# Substitutions in a minibinder against a Planctobacterium marinum STAS/SEC14 domain-containing protein

A proline where a loop runs into a helix was the landmark of this site on the STAS/SEC14 domain-containing protein from Planctobacterium marinum. The starting binder, with 80 residues and three helices, gathered tyrosine, alanine and leucine side chains around its ring.

Target sequence: MAGFKQHGKFEAQLVGRIIVFKGTGPWNLESMNAAADEFIALTTPLYNKPWGMVGDFYGQPVHVPEAAEKLVDIVKQEKLLGRVATGLVTVHCDVPAMAKQHLKTIYGQAGEPHQFFNSTDEAIAWVNEQISAASS

Starting binder: MTLKELKEEKDKAVEEAKKVAKDDEELKKQIKSVQLAVKMYAEAEKKGRLSKWAKNQLELLEQFLKDLKEYVKEVKKEKQ

The predicted pose of the binder on its target:
């Protein structure tokens, strides 16, 4: 198969002030660019007041190098626009511990407060706490 | 994070992976998945220069893979 047209897939939805995405890795720059318009449509109404993200990861949630660096840059920019925290669910990944390590390096590089959970419900609850703390 | 701190996080992740693995087949599946990640970063390195961050990721992935492979050997010897 000459050249992948797409690595990874995702779905995203807005739950209050949290964007919850569900993605199957791996991801490359092309798959991130294909998703950009949908994420911008979801994030733009949230700008300039505290908001957050929850990621529910499947498969091999590894970003190829340029995609990982783009994600770091995106999160840094979004923090200037009110992004406060990201909750992460890696228990469904092929190697949860490796996914956790990989994601720690990305969000750590971006300066994004983050924690890992066993379910999206727990992650949502935690991110809502971060949003509330930033709103007071 | 410093490279030292990243290596310490890698060691914690390897210990976690060992605890989750129920048997040799689960470990082999984990190894295959980590091998794919290593291949992705190694191929990107061949095609162009990786940033320092990305080179660190490749090194950490390679060490993760090595540690899992060594653990499989240890588990086999203990079951003999």
């Amino acid at each position: 198969m000459a050249g992948f047209k797409q690595h990874g897939k995702f779905e995203a939805q807005l739950v209050g002030r949290i964007i919850v995405f569900k993605g199957t890795g791996p991801w490359n720059l092309e798959s991130m660019n294909a998703a950009a318009d949908e994420f911008i449509a979801l994030t733009t109404p949230l700008y300039n007041k505290p908001w957050g993200m929850v990621g529910d990861f499947y498969g091999q949630p590894v970003h190829v190098p340029e995609a990982a660096e783009k994600l770091v840059d995106i999160v840094k920019q979004e923090k200037l626009l009110g992004r406060v925290a990201t909750g992460l669910v890696t228990v469904h990944c092929d190697v949860p511990a490796m996914a956790k390590q990989h994601l720690k390096t990305i969000y750590g590089q971006a300066g994004e407060p983050h924690q890992f959970f066993n379910s999206t419900d727990e992650a949502i609850a935690w991110v809502n706490e971060q949003i509330s703390a930033a709103s007071s | 994070m410093t490279l030292k701190e990243l290596k310490e996080e890698k060691d914690k992740a390897v210990e976690e992976a060992k605890k989750v693995a129920k048997d040799d087949e689960e470990l082999k599946k984990q190894i295959k998945s980590v091998q794919l990640a290593v291949k992705m970063y190694a191929e990107a390195e061949k095609k162009g220069r990786l940033s320092k961050w990305a080179k660190n990721q490749l090194e950490l992935l390679e060490q993760f893979l090595k540690d899992l492979k060594e653990y499989v050997k240890e588990v086999k010897k203990e079951k003999q």

All structures and outcomes here were computed, not measured. Each step was made on the current lead, the best design up to that point, and compared with it. Residues belong to the binder unless marked as the target's.

## Step 1: Met40→Ile/Leu60→Tyr

Carrying Met40→Ile/Leu60→Tyr, the binder was predicted to attach more firmly and became the current lead. On helix 2, Ile40 kept methionine's packing against target Pro26 and Val64 but lost target Val62. On helix 3, Tyr60 lay against target Gln101, which leucine had only grazed, and Gln57 gained a hydrogen bond to the same residue. Tyrosine's longer reach may have helped, although neither substitution was tested alone.

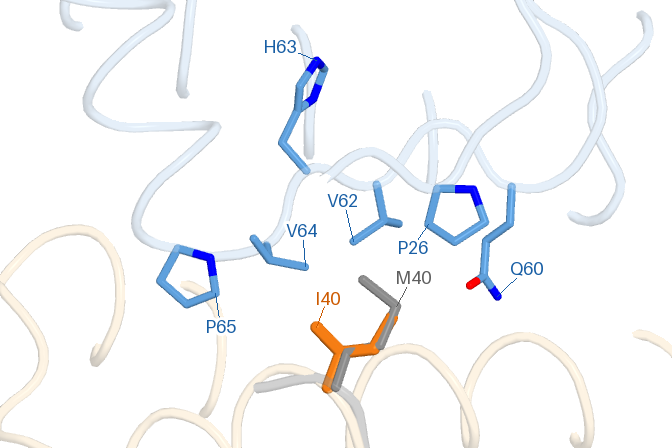
Met40→Ile near target Pro26, Val62 and Val64, with the old side chain gray, the new one orange and target residues blue. Throughout, dashed lines are the polar contacts of just the one model drawn; only those that persist from model to model count as bonds in the text.

## Step 2: Glu16→Gly/Ala44→Ile

Glu16→Gly/Ala44→Ile was computed to be strongly unfavorable and was dropped. Glu16 on helix 1 had touched target Ala97, and Ala44 on helix 2 had touched target Pro65. The variant could not be placed reliably, so helix weakening by glycine and crowding by isoleucine remained guesses.

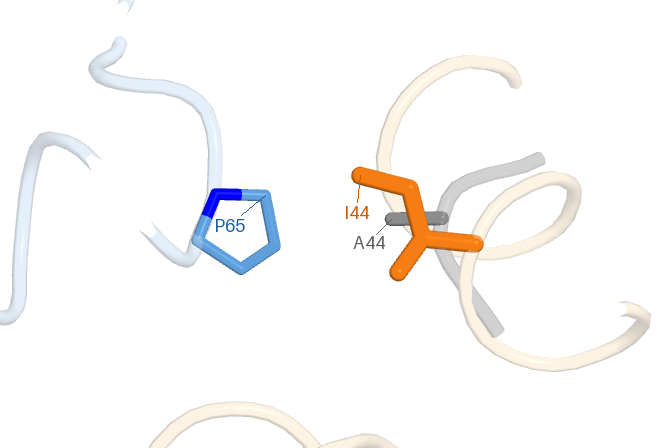
Ala44→Ile beside target Pro65.

## Step 3: Tyr41→Phe/Ala44→Asp

The predicted outcome of Tyr41→Phe/Ala44→Asp was a loss of engagement, leaving the current lead unchanged. Both positions still met target Pro65, but Phe41 lost contact with target Val64 and, lacking a hydroxyl, the hydrogen bond to the backbone of target His63. Aspartate's charge beside a nonpolar ring may also have been costly.

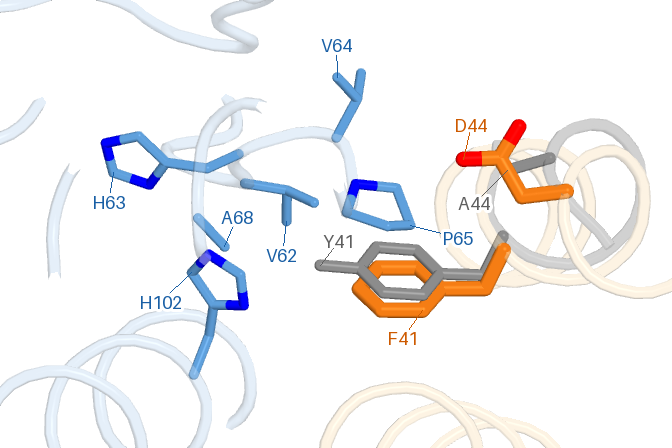
Tyr41→Phe/Ala44→Asp with target His63, Val64 and Pro65.

## Step 4: Phe64→His

With Phe64→His, the modelled interface was far worse than the current lead's, so phenylalanine stayed. From helix 3 it had covered target Val95 and Met98, whereas histidine yielded no trustworthy arrangement of the complex. This greasy patch probably suited a nonpolar ring better than a polar one.

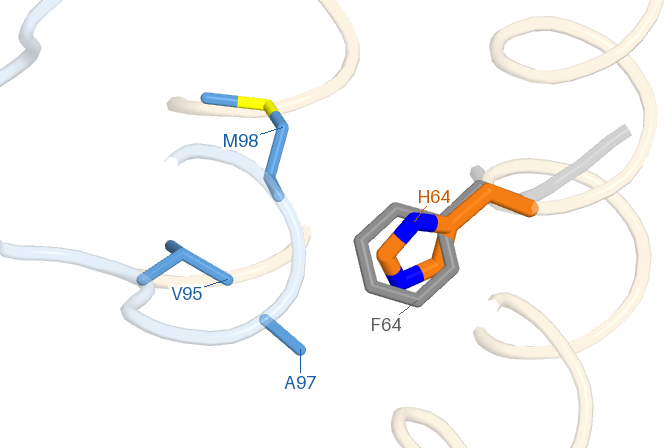
Phe64→His near target Val95, Ala97 and Met98.

## Step 5: Ser51→Arg/Phe64→Glu

Ser51→Arg/Phe64→Glu was expected to make binding far weaker and was discarded. Ser51, in the loop before helix 3, had hydrogen-bonded to target Glu69. The new complex was too uncertain to interpret. A polar residue at position 64 was again suspect, but arginine's share could not be separated.

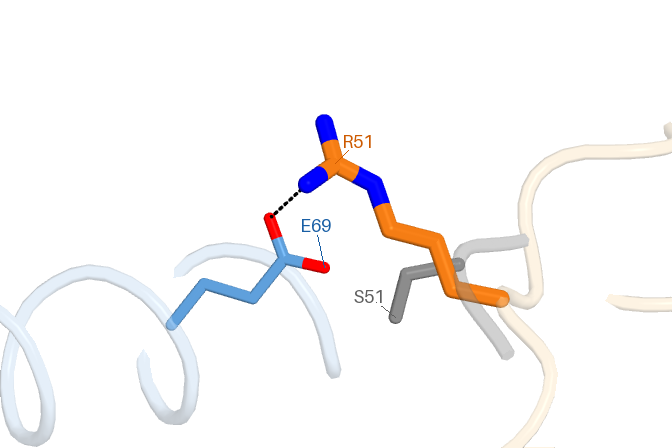
Ser51→Arg beside target Glu69.

## Step 6: Leu36→Phe/Ala54→Gln

With Leu36→Phe/Ala54→Gln, the binder was predicted to hold on more firmly, and both were kept. Leu36 on helix 2 had only brushed target Gln60, while Phe36 packed against target Pro26, Gln60 and Val62. On helix 3, Gln54 retained alanine's contact with target Pro65, hydrogen-bonded to its backbone and reached target Glu69. Trp53 also traded a hydrogen bond with target Thr105 for one with target Glu69. Both larger side chains apparently filled unused space.

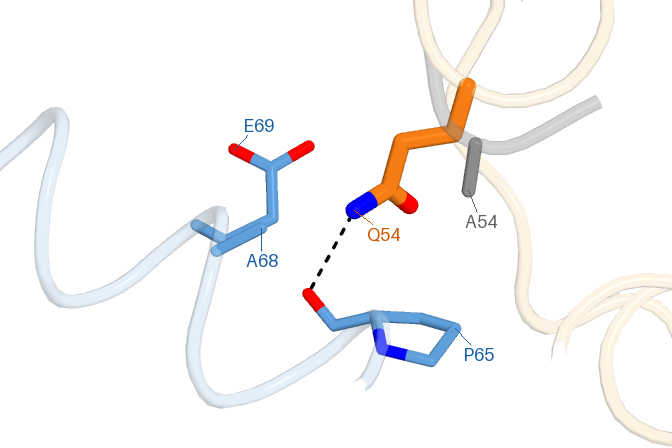
Ala54→Gln with target Pro65, Ala68 and Glu69.

## Step 7: Val34→Trp

Val34→Trp was highly unfavorable in the prediction and was rejected. This helix 2 position touched target Met98 before and after, while Phe36 lost target Gln60. The bulky indole may have displaced the helix, though the contacts changed little for so large a drop.

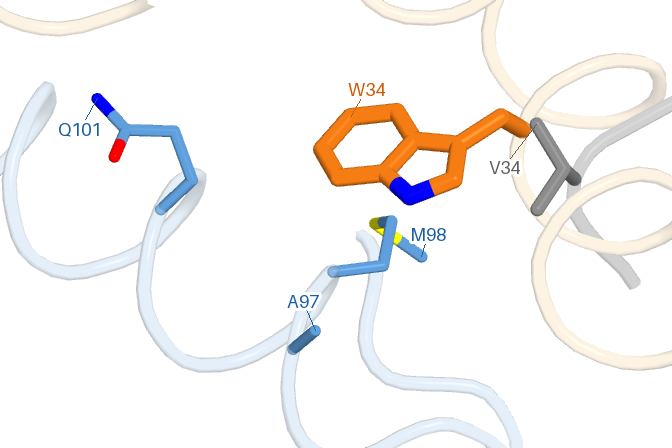
Val34→Trp near target Ala97, Met98 and Gln101.

## Step 8: Glu78→Lys

Glu78→Lys left predicted engagement about the same and was not adopted. Neither residue made a lasting target contact from the end of helix 3. A salt bridge appeared between Glu16 and target Lys100, without evident benefit.

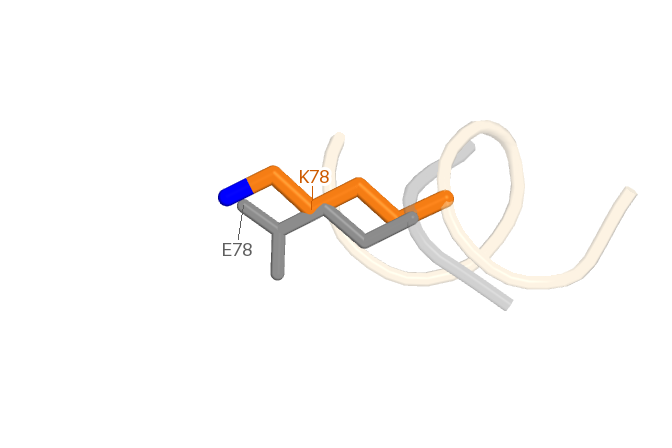
Glu78→Lys, with no target residue close enough to draw.

## Step 9: Glu9→Gln/Leu61→Gly

The computed interface for Glu9→Gln/Leu61→Gly was worse, so the current lead stood. On helix 1, Glu9's salt bridge to target Lys104 became simple packing. On helix 3, glycine gave up leucine's contact with target Met98. Losing either the charge pair or the hydrophobic cover could have been responsible.

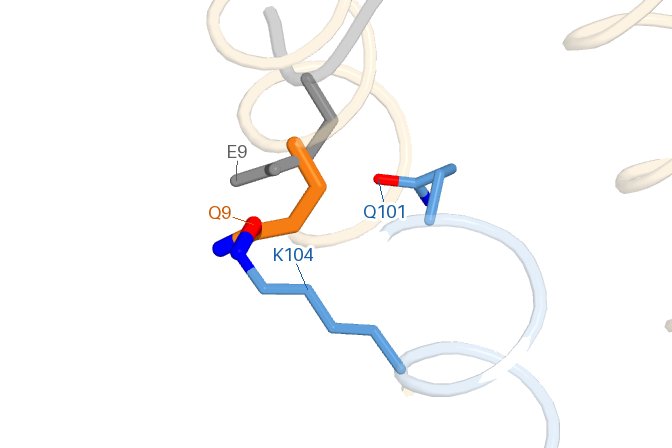
Glu9→Gln with target Gln101 and Lys104.

## Step 10: Leu50→Phe

Leu50→Phe was predicted to make the binder less potent and was dropped. Both side chains rested on target Pro65 from the binder's loop, so the contacts did not explain the loss.

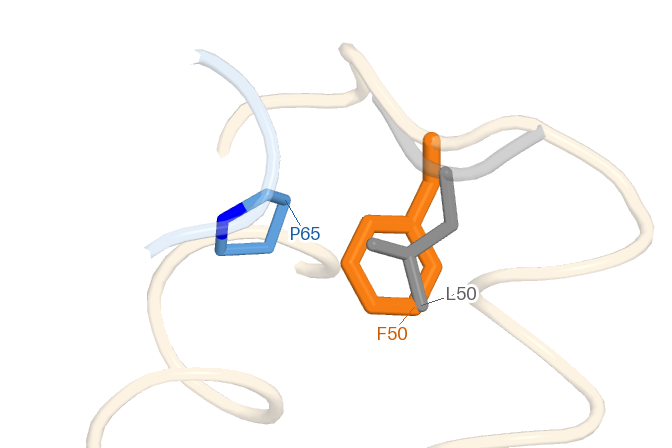
Leu50→Phe beside target Pro65.

## Step 11: Gln57→Glu

Carrying Gln57→Glu, the binder was expected to attach about as firmly, and glutamine stayed. Glutamate kept the hydrogen bond to target Thr105 and swapped target Gln101 for target His102 as a partner. This polar patch seemed to accept either an amide or a carboxylate.

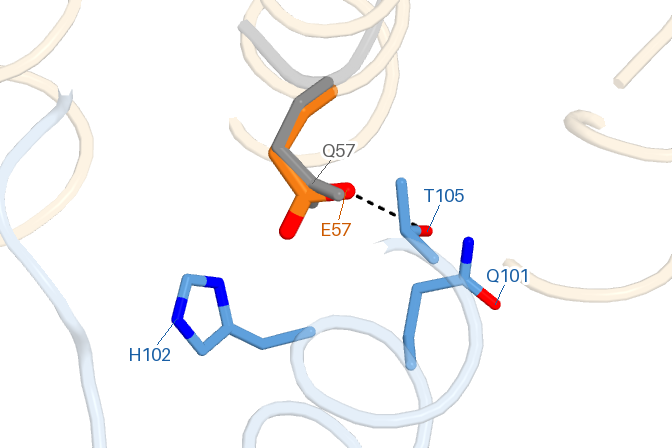
Gln57→Glu with target Gln101, His102 and Thr105.

## Step 12: Lys7→Leu

Lys7→Leu was computed to be favorable and joined the current lead. Neither side chain steadily touched the target from helix 1, and Phe64 even lost contact with target Met98. The contacts therefore offered no explanation, though an effect on the binder's own fold was possible.

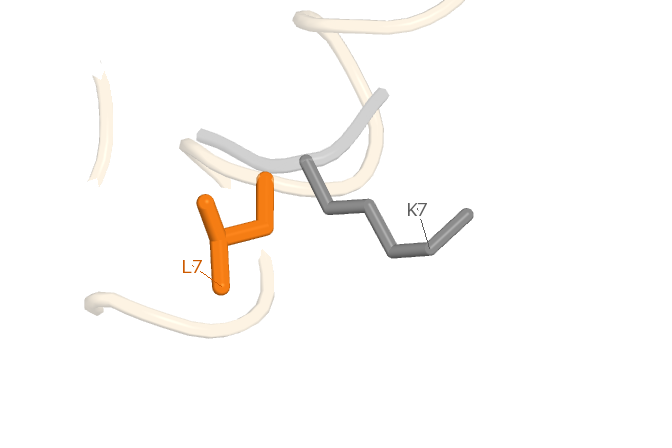
Lys7→Leu, with no target residue near enough to show.

## Step 13: Leu6→Met

The outcome of Leu6→Met for predicted engagement was an improvement, and it was carried forward. Leucine on helix 1 had packed against target Gln101, whereas methionine met target Thr105. Its flexible, unbranched chain may have fitted better along that target helix.

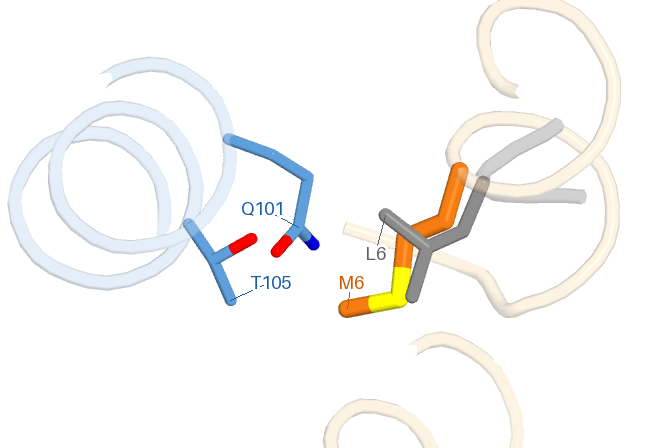
Leu6→Met near target Gln101 and Thr105.

## Step 14: Ile40→Ser

Ile40→Ser gave a worse modelled interface than the current lead and was discarded. Isoleucine by then covered target Val64 and Pro65, and serine kept only the valine. Ala37 also shifted from target Met98 to target Val62. A small polar residue probably covered this nonpolar surface poorly.

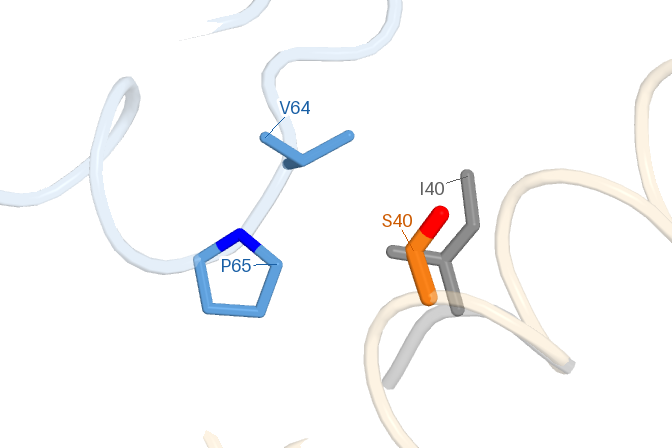
Ile40→Ser with target Val64 and Pro65.

## Step 15: Met1→Asn/Ala13→Ile

Met1→Asn/Ala13→Ile was expected to weaken binding greatly and was not kept. At the N-terminus, packing against target Lys104 became a hydrogen bond to its backbone. Ala13 on helix 1 had skimmed target Ala97, while isoleucine pressed against target Ala97 and Gln101. That bulk may have disturbed its neighbors, since Met6 lost target Thr105 and Gln57 lost its bond to target Gln101.

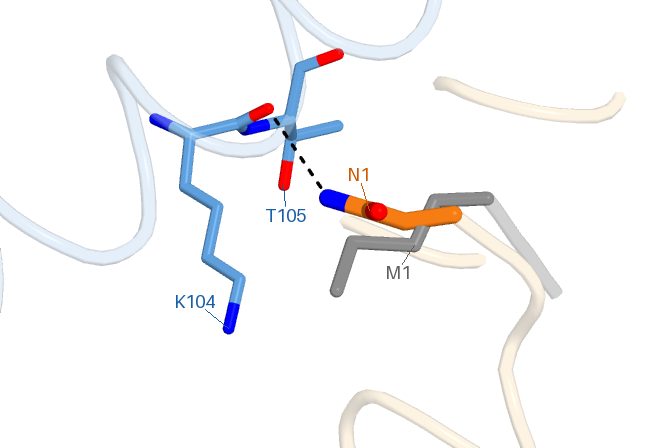
Met1→Asn near target Lys104 and Thr105.

## Step 16: Ala17→Gly/Tyr60→Trp

With Ala17→Gly/Tyr60→Trp, predicted attachment was less firm, and the current lead remained. Glycine lost alanine's faint contact with target Ala97 and may have loosened helix 1. Trp60 kept target Gln101 and added target Met98, but Phe36 lost target Val62. The cost could not be assigned to either substitution.

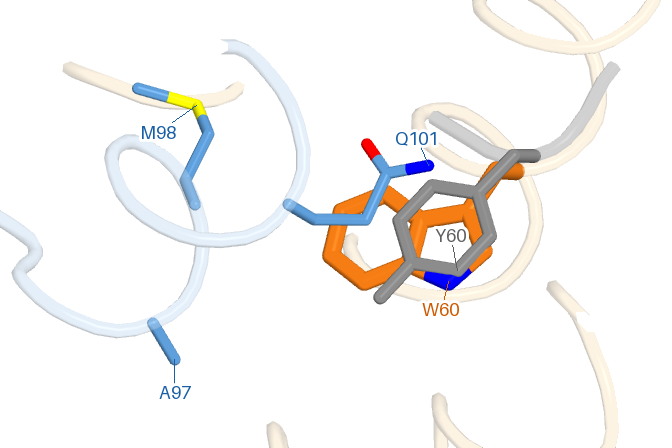
Tyr60→Trp with target Ala97, Met98 and Gln101.

## Step 17: Gln30→Glu/Gln54→Met

Gln30→Glu/Gln54→Met was modelled as very unfavorable and was rejected. Position 30 on helix 2 still touched target Val95, now placing a charge against a nonpolar residue. Met54 kept the packing against target Pro65 and Glu69, but its side chain could not donate the hydrogen bond to the proline's backbone. Either change might have mattered.

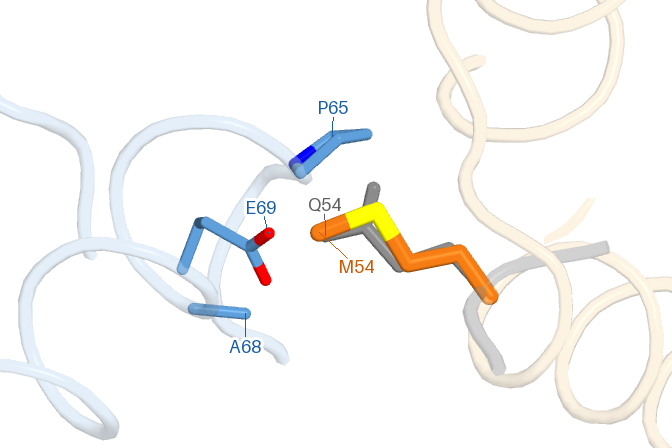
Gln54→Met near target Pro65, Ala68 and Glu69.

## Step 18: Phe36→His/Tyr60→Asn

Phe36→His/Tyr60→Asn brought a large loss in predicted engagement and was dropped. His36 hydrogen-bonded to target Gln60 but gave up the packing against target Pro26, Gln60 and Val62, and Asn60 hardly reached tyrosine's partner, target Gln101. New polar contacts apparently could not replace broad aromatic cover.

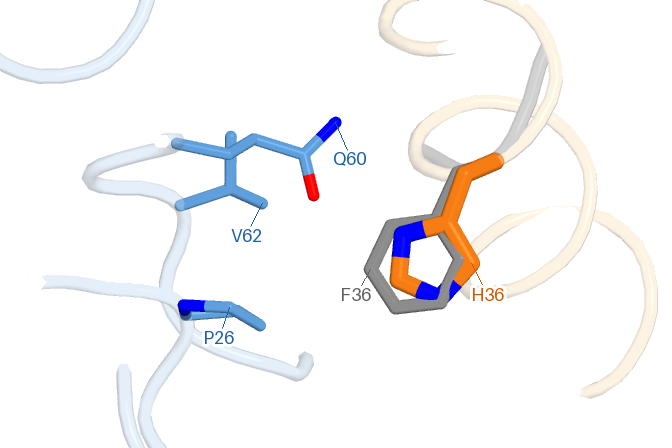
Phe36→His with target Pro26, Gln60 and Val62.

## Step 19: Gln30→Tyr/Tyr41→Leu

The computed interface for Gln30→Tyr/Tyr41→Leu was far worse than the current lead's, and neither was kept. Position 30 stayed on target Val95 and position 41 on target Pro65, but the hydrogen bond to the backbone of target His63 vanished. This echoed step 3 and suggested that the hydroxyl mattered, although both tests included another substitution.

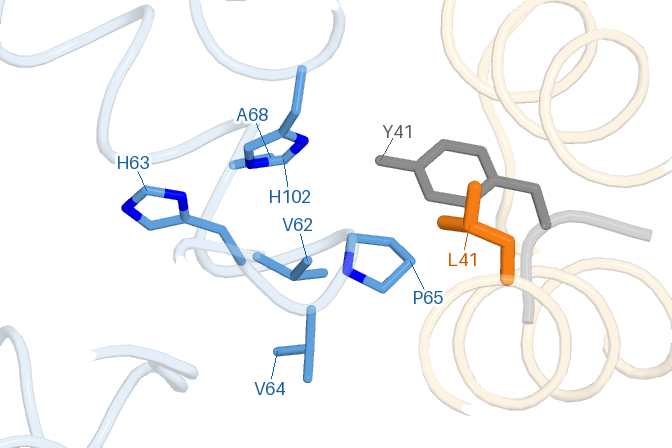
Tyr41→Leu near target His63, Val64 and Pro65.

## The resulting design

The best design came from step 13 and carried Leu6→Met/Lys7→Leu/Leu36→Phe/Met40→Ile/Ala54→Gln/Leu60→Tyr. Its interface was predicted with confidence and ranked far above that of the start.

Final binder: MTLKEMLEEKDKAVEEAKKVAKDDEELKKQIKSVQFAVKIYAEAEKKGRLSKWQKNQLEYLEQFLKDLKEYVKEVKKEKQ

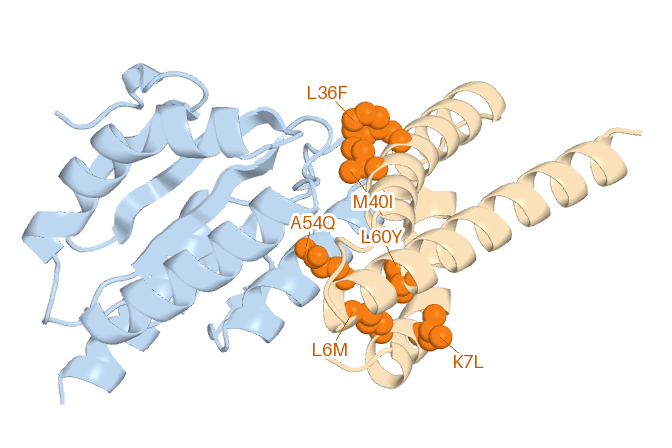
The whole final complex, with the target pale blue, the binder pale orange and side chains that differ from the start as orange spheres.

## What this target wanted from a binder

Around target Pro65, the predictions favored nonpolar packing from Ile40, Ala44 and Leu50, together with Tyr41 and Gln54 donating hydrogen bonds to the target backbone. Beside them, they favored an aromatic Phe36 across target Pro26, Gln60 and Val62. Target Val95 and Met98 were best served by hydrophobic cover from Val34, Leu61 and Phe64.

Along the target helix bearing Gln101, Lys104 and Thr105, the preferred design offered an aromatic Tyr60, a flexible Met6, an acidic Glu9 and a hydrogen-bonding residue at position 57, where glutamine and glutamate fared alike. Trp53 bridged two target helices but was never varied, and Leu7 helped without steady target contact.

The clearest things to avoid, each predicted from a single substitution, were histidine at 64, serine at 40 and large aromatics at 34 or 50. Paired substitutions argued more tentatively against glycine in the helices, polar replacements for the rings at 36 and 60, and removing the hydrogen-bond donors at 41 and 54.